# Minibinder variants against Acidisoma PqiC

Target, the membrane integrity-associated transporter subunit PqiC: MMISRRQFSVAALALAALPASCASPAPVLYTLAAVPGPVLSGGPRIVIVQDVGLAPYLDRKPIVRSSAGYQIAVETNNWWGETFSAMIGRVLVTELDQRLPDAQVFSESSTVSPQPQATVALTVTHFDRDASGAVALVAEIEVKRADGSVPPTVATLRFTAPATGKDVPSQVQAMSVALGQLADAIARTLAG

Starting binder, 64 residues: MRFRVLREVDMEKALPNAEFIESIIVDVDGEPWVGSLYLTEEGRYVLAAFRDGKVRAFELERID

Folding the sequences together gives this model.
């Protein structure tokens, strides 16, 4: 009768493997602010802003800090509080309504959708910090009147606004100012 | 860019028909404000500025 040795492997667990709680903080949520501008009289009385188009790199919750060169730098913990295209459209409606007191301005997706006397189509192709740290906004617009007596206005517009610092609130402030400049241009086109 | 803040103004009374000039940063009470600079029909400079979730308007005097 042979006694065979059995090796019992006893792994002494050395180790306090605490599960490091790696909970990331919840993201900080941002919105653009409506910035008032010059009030203009005249123009169409019923205006519809169509759903805003975005370049694909902007169509995200994390705020895009810059797209200089071939890199897209996004904020990890600083997000838009709503769909970015919807936010732009909402803020623009507010901004145009303030600039055009003789008009009622609606979004295309509003449940109140009267027959428009003018429509505004917008595609945002660029909206982040340039190499200087200022915000640049580039948008393609079409402003069309229902009566057909005036050719549609089709343009690519560029706006800049300086930022007071390098942080996200400073960027959002400058973005809000730049969007207000776009609203100024659209309102002038509508009033003219 | 060389402006001095004269006073805060009512934006709705100050801006009708004003012409946009540029976006600038102006020191207001030791704090930087970013906004859009307008020239009124009366030849006055008005900054429509945004800071800390608040929009305010300031009449400016050009000093250069």
């Amino acid at each position: 009768m042979m006694i065979s040795r059995r090796q019992f492997s006893v792994a002494a667990l050395a180790l306090a493997a605490l599960p490091a709680s790696c909970a990331s903080p919840a993201p900080v949520l941002y919105t653009l602010a409506a910035v008032p501008g010059p009030v203009l009289s005249g123009g169409p009385r019923i205006v519809i802003v169509q759903d805003v188009g975005l370049a694909p790199y902007l169509d995200r919750k994390p705020i895009v800090r810059s797209s200089a060169g071939y890199q897209i730098a996004v904020e990890t913990n600083n997000w838009w509080g709503e769909t970015f295209s919807a936010m732009i459209g909402r803020v623009l409606v507010t901004e145009l309504d303030q600039r055009l007191p003789d008009a009622q301005v609606f979004s295309e997706s509003s449940t109140v959708s009267p027959q428009p006397q003018a429509t505004v189509a917008l595609t945002v192709t660029h909206f982040d910090r340039d190499a200087s740290g200022a915000v640049a906004l580039v948008a393609e617009i079409e402003v069309k009147r229902a009566d057909g007596s005036v050719p549609p206005t089709v343009a690519t517009l560029r706006f800049t606004a300086p930022a007071t610092g390098k942080d996200v609130p400073s960027q959002v402030q400058a973005m809000s100012v730049a969007l207000g400049q776009l609203a100024d241009a659209i309102a002038r086109t509508l009033a003219g | 860019m060389r402006f001095r803040v004269l006073r805060e103004v009512d934006m709705e009374k100050a801006l009708p028909n004003a012409e946009f000039i540029e976006s600038i940063i102006v020191d207001v009470d030791g704090e930087p404000w970013v906004g859009s600079l307008y020239l009124t029909e009366e030849g006055r400079y008005v900054l429509a500025a945004f800071r800390d979730g608040k929009v305010r308007a300031f009449e400016l005097e050009r000093i250069d």

The site comprises two target loops, around P36 and P162, and a helical face bearing Q173, V177, Q181 and D184. All structures are computed, and each mutation's effect is inferred from the modelled interface rather than measured. Each variant is made from the parent, the best design so far.

1. I25E/S36Q changes two binder strand residues: I25 rests against target P162 and T164, while S36 grazes target V177 and Q181. Per the model, the pair probably impairs recognition severely. No reliable binding pose emerges. Placing a charge against the nonpolar proline ring is one plausible cause.

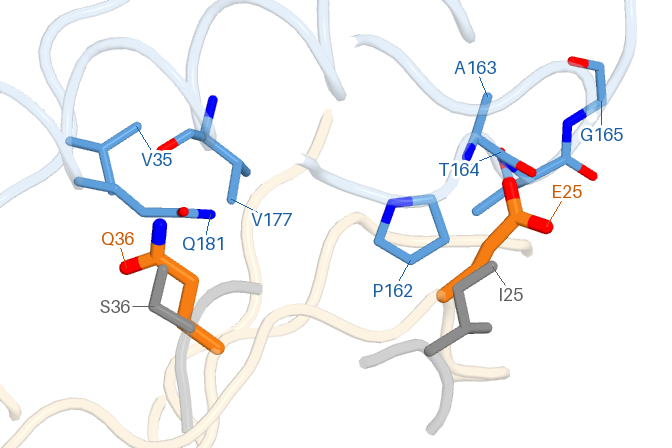
I25E/S36Q is overlaid on the parent's pose near target P162, T164, V177 and Q181, with old side chains gray, new ones orange and target residues blue. The close-ups each come from a single predicted structure, whose polar contacts are dashed; only those that persist from model to model count as bonds in the text.

2. A18L/S23M alters a loop alanine touching target P38 and a strand serine that contacts target A161 and hydrogen-bonds to Q181. With these mutations, the complex is expected to be far less stable. The binder cannot be placed with confidence, perhaps because one or both positions lack room for a larger side chain.

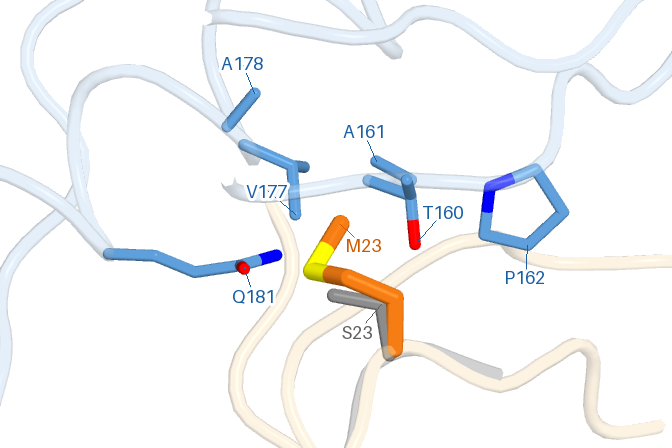
S23M is overlaid on the parent's pose near target A161 and Q181.

3. A18P/I25V changes the alanine on target P38 and the isoleucine on target P162 and T164. In predicted binding, this is a step backward. Both positions keep their partners, and the backbone at binder position 18 gains a hydrogen bond to target R188. However, binder M11 slips from target P36 to G37 and binder L15 loses its contact, suggesting that proline shifts the loop.

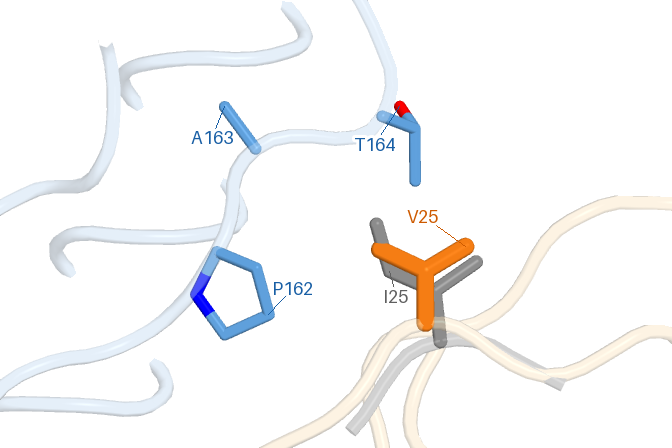
I25V is shown beside target P162 and T164.

4. L15Y/F50Y replaces a loop leucine on target G37 and a strand phenylalanine on target A33 and Q173. When both are introduced, modelled binding improves, and this variant becomes the parent. Binder Y50 retains the old contacts and adds target S176, while binder Y15 only brushes target P38 and V39. A hydroxyl-bearing ring may suit the partly polar patch facing position 50, though neither mutation is tested alone.

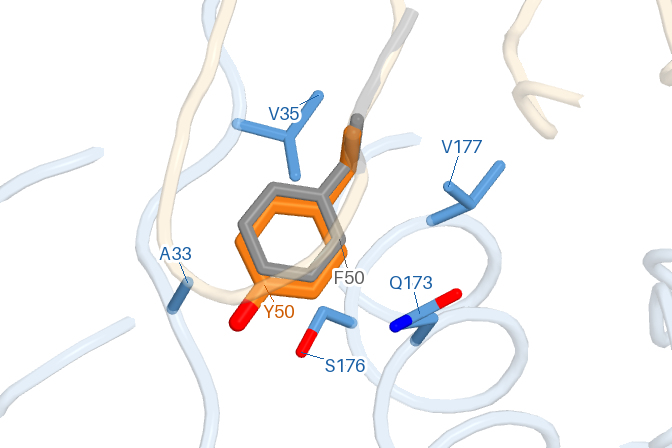
F50Y is shown with target A33, Q173 and S176.

5. M11A/Y38F changes a loop methionine lying along target P36, G37 and P38, and a strand tyrosine that touches target P38 and hydrogen-bonds to D184. The computed call is much weaker binding. Alanine hardly reaches target P36, and phenylalanine keeps P38 but loses D184. The missing packing and hydrogen bond probably outweigh a new contact between binder A14 and target V39.

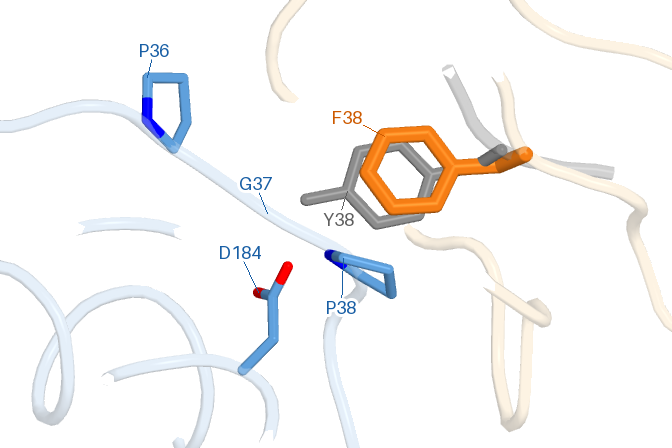
Y38F is shown with target P38 and D184.

6. M11L/V55E changes the same methionine and a strand valine, both touching target P36. Predicted affinity is badly compromised. The model finds no convincing arrangement of the pair. Glutamate may be costly here because proline offers nothing to offset a buried charge.

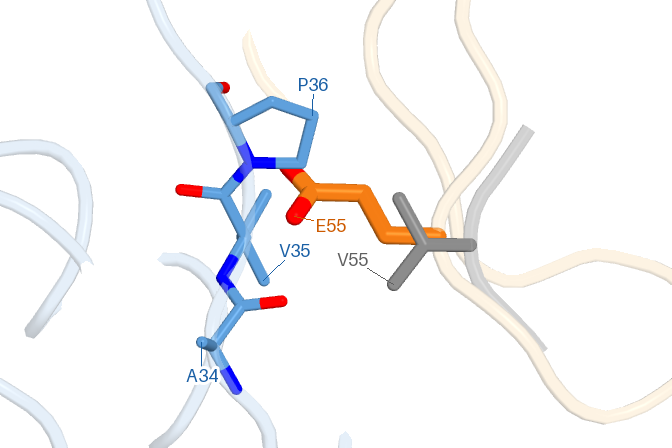
V55E is overlaid on the parent's pose beside target P36.

7. G35V/D52N replaces a strand glycine just within reach of target V177 and a loop aspartate hydrogen-bonded to target Q173. According to the model, recognition probably suffers greatly. The binder's placement becomes uncertain. Valine may crowd the target helix, or the neutral amide may be a poorer partner for glutamine.

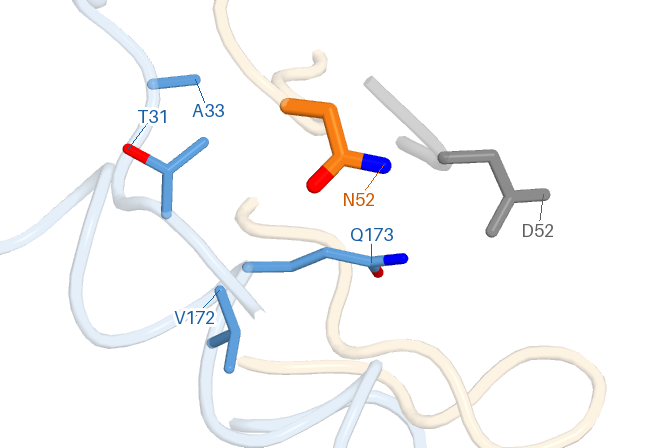
D52N is overlaid on the parent's pose near target A33 and Q173.

8. M11L/V34I changes the methionine along target P36 to P38 and a strand valine touching target P162, Q173 and V177. The complex is predicted to be more stable, and both mutations carry forward. Leucine preserves the loop contacts, while isoleucine adds target A174, plausibly filling spare space. Binder N17 and E19 also engage target R188. Leucine's acceptance here points to V55E as the likelier problem in variant 6.

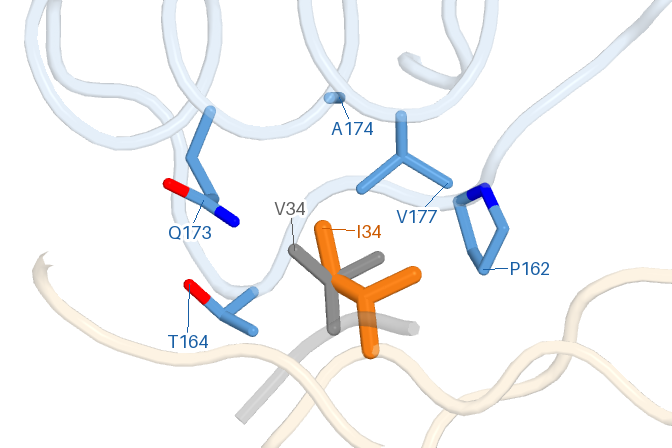
V34I is shown among target P162, Q173, A174 and V177.

9. L11A/E12S shortens the leucine along target P36 to P38 and the neighboring glutamate, which touches target Q98. For modelled binding, this is a setback. Neither new residue holds a consistent contact, and binder N17 and E19 let go of target R188. The short side chains probably cannot span the gap.

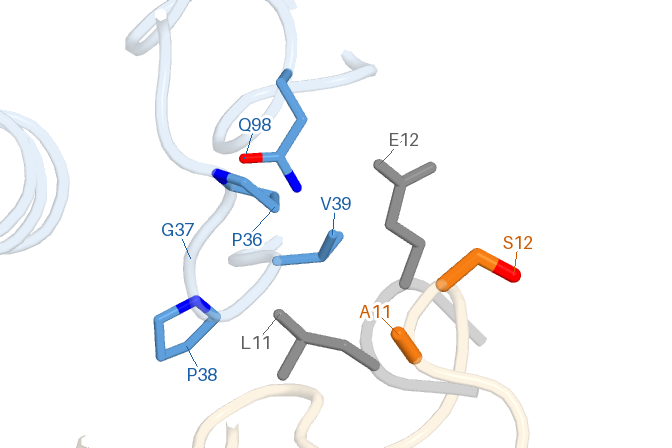
L11A/E12S is shown with target P36, G37, P38 and Q98.

10. I24F/P32T/Y50F alters three strand positions. Binder I24 skims target P162, binder P32 touches target T164, and binder Y50 now contacts target V35, P36 and V177, hydrogen-bonding to the P36 backbone. With all three introduced, predicted binding declines. Positions 24 and 32 keep their contacts, while the ring at 50 trades target P36 for Q173. Losing the hydroxyl's hydrogen bond may contribute.

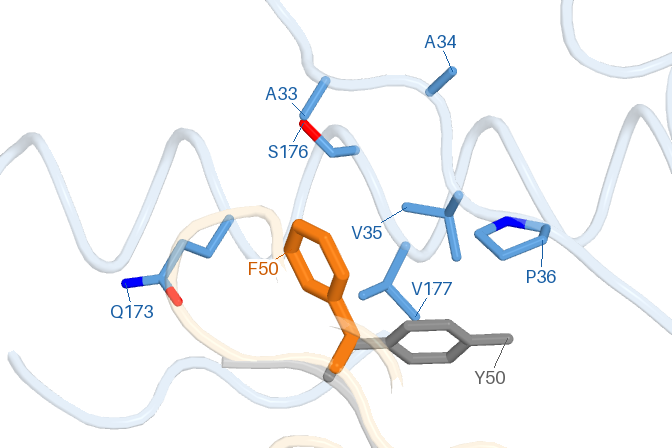
Y50F is shown with target V35, P36, Q173 and V177.

11. A18G/F20M changes the alanine that touches target P38 and bonds through its backbone to target R188, plus a strand phenylalanine on target Q181. The model calls binding greatly weakened. Methionine keeps that glutamine contact, but glycine makes only glancing contacts, and binder L11, E12 and N17 each lose an interaction. Glycine's flexibility may loosen the loop.

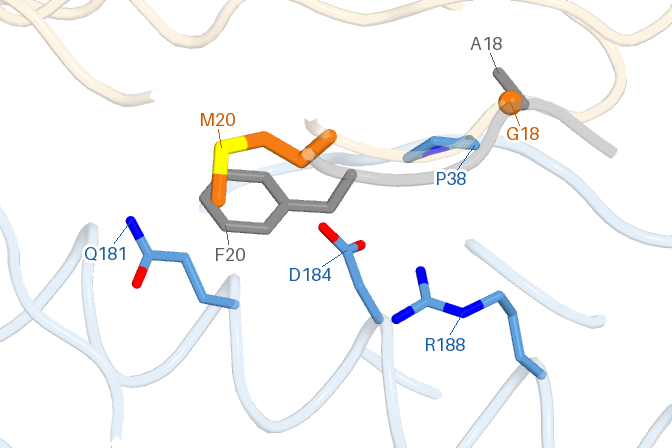
A18G/F20M is shown with target P38, Q181 and R188.

12. P16V/I34V/Y50F replaces a loop proline grazing target V39, the isoleucine between target P162 and the helix, and the tyrosine bonded to the target P36 backbone. Computed affinity is reduced. Position 34 loses target A174, and position 50 loses its bond to target P36, although its backbone gains one to Q173. This fits a preference for isoleucine and tyrosine without isolating either.

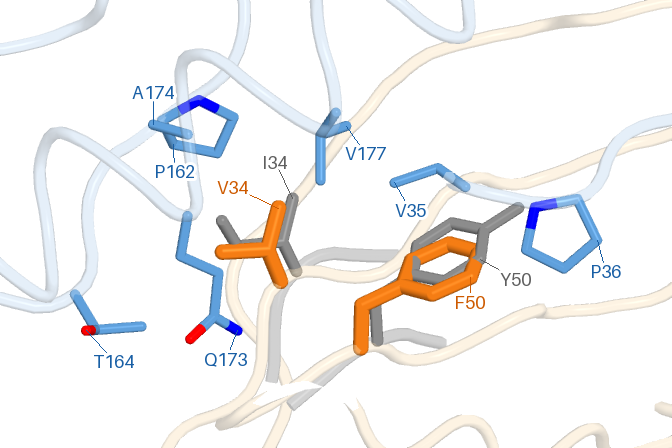
I34V/Y50F is shown with target P36, P162, A174 and V177.

13. N17M/Y38K replaces a loop asparagine hydrogen-bonded to target V39, S41 and R188, and the tyrosine on target P38 and D184. Per the model, this probably impairs recognition. Methionine touches target L40 and R188 without the hydrogen bonds. Lysine forms a salt bridge with target D184 but leaves P38. The charge pair apparently cannot repay these losses.

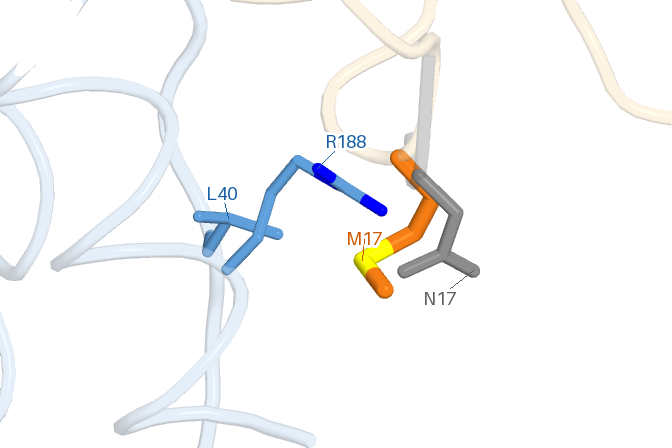
N17M is shown near target L40 and R188, with the parent overlaid on the variant's pose.

14. A18K/I25M changes the alanine beside target P38 and R188 and the isoleucine on target P162 and T164. The resulting complex is expected to be much less stable. No dependable pose is available to inspect. Lysine might crowd the loop or repel the arginine, and flexible methionine might fit less snugly than isoleucine.

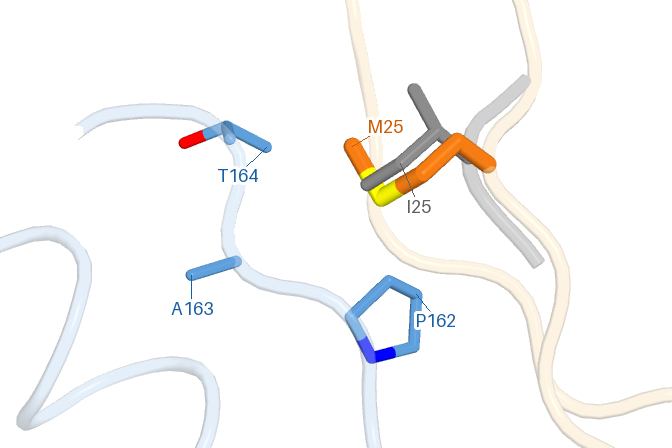
I25M is overlaid on the parent's pose beside target P162 and T164.

15. F20L/I24S/A48W changes three strand residues: the phenylalanine on target Q181, the isoleucine skimming target P162, and an alanine with no lasting target contact. In predicted binding, this is an improvement, and the variant becomes the parent. Positions 20 and 24 keep their contacts. Tryptophan takes over target P36, G37 and P38 from binder L11, and binder S23 and D52 gain hydrogen bonds to target T160 and Q173, respectively. A broad ring plausibly suits the proline-glycine-proline surface, though the gain belongs to the three mutations together.

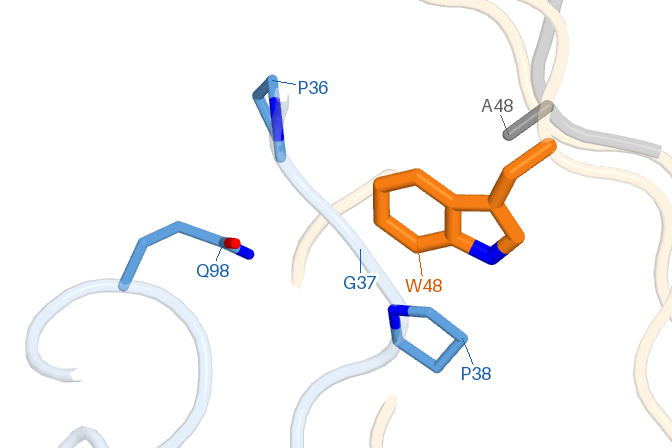
A48W is shown with target P36, G37 and P38.

16. E12W/L20I/S23A alters a glutamate now grazing target V39, the leucine on target Q181, and the serine bonded to the target T160 backbone. The prediction is sharply weakened binding. The model settles on no trustworthy pose, so contacts cannot explain the result. Added loop bulk and the missing serine hydroxyl are both candidates.

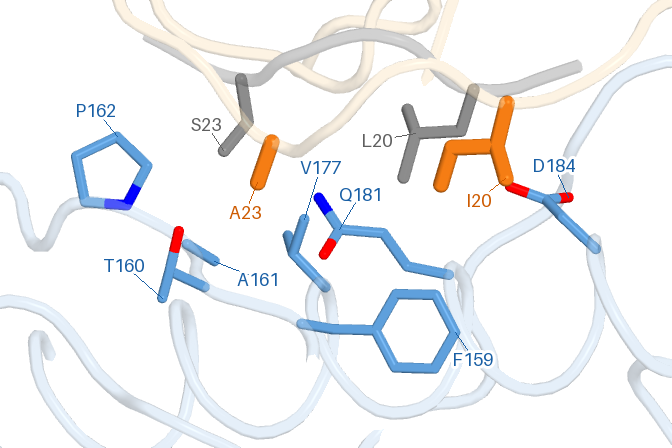
L20I/S23A is overlaid on the parent's pose near target T160 and Q181.

The best design is variant 15, which carries M11L/L15Y/F20L/I24S/V34I/A48W/F50Y and is predicted to bind far better than the start.

Final binder: MRFRVLREVDLEKAYPNAELIESSIVDVDGEPWIGSLYLTEEGRYVLWAYRDGKVRAFELERID

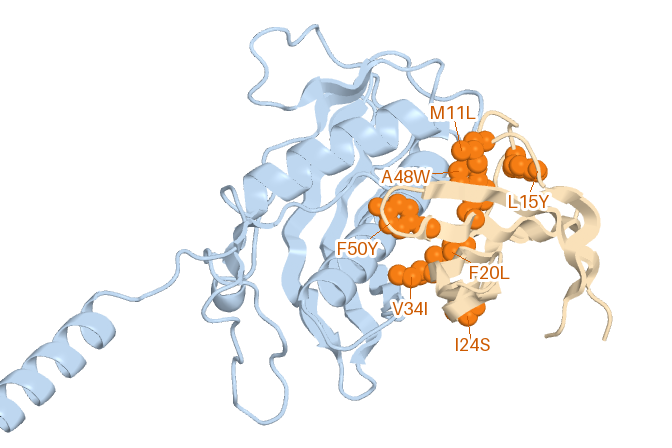
The final complex is shown with the target pale blue, the binder pale orange and side chains that differ from the start as orange spheres.

The predictions favor nonpolar cover for both target loops, although every preference is inferred from combined mutations. Against target V35 to P38, they favor aromatic binder residues Y15, Y38, W48 and Y50 alongside V55. Against the target P162 loop and adjacent helix, they favor branched aliphatic binder residues L20, I25 and I34. Polar contacts complete the interface: binder Y38 with target D184, binder S23 with the target T160 backbone, and binder N17 and E19 with target R188.

The predictions disfavor variants with glutamate at binder position 25 or 55, alanine at 11, or no tyrosine hydroxyl at 38 or 50. They also favor leaving the small binder residues A18, S23 and G35 as they are.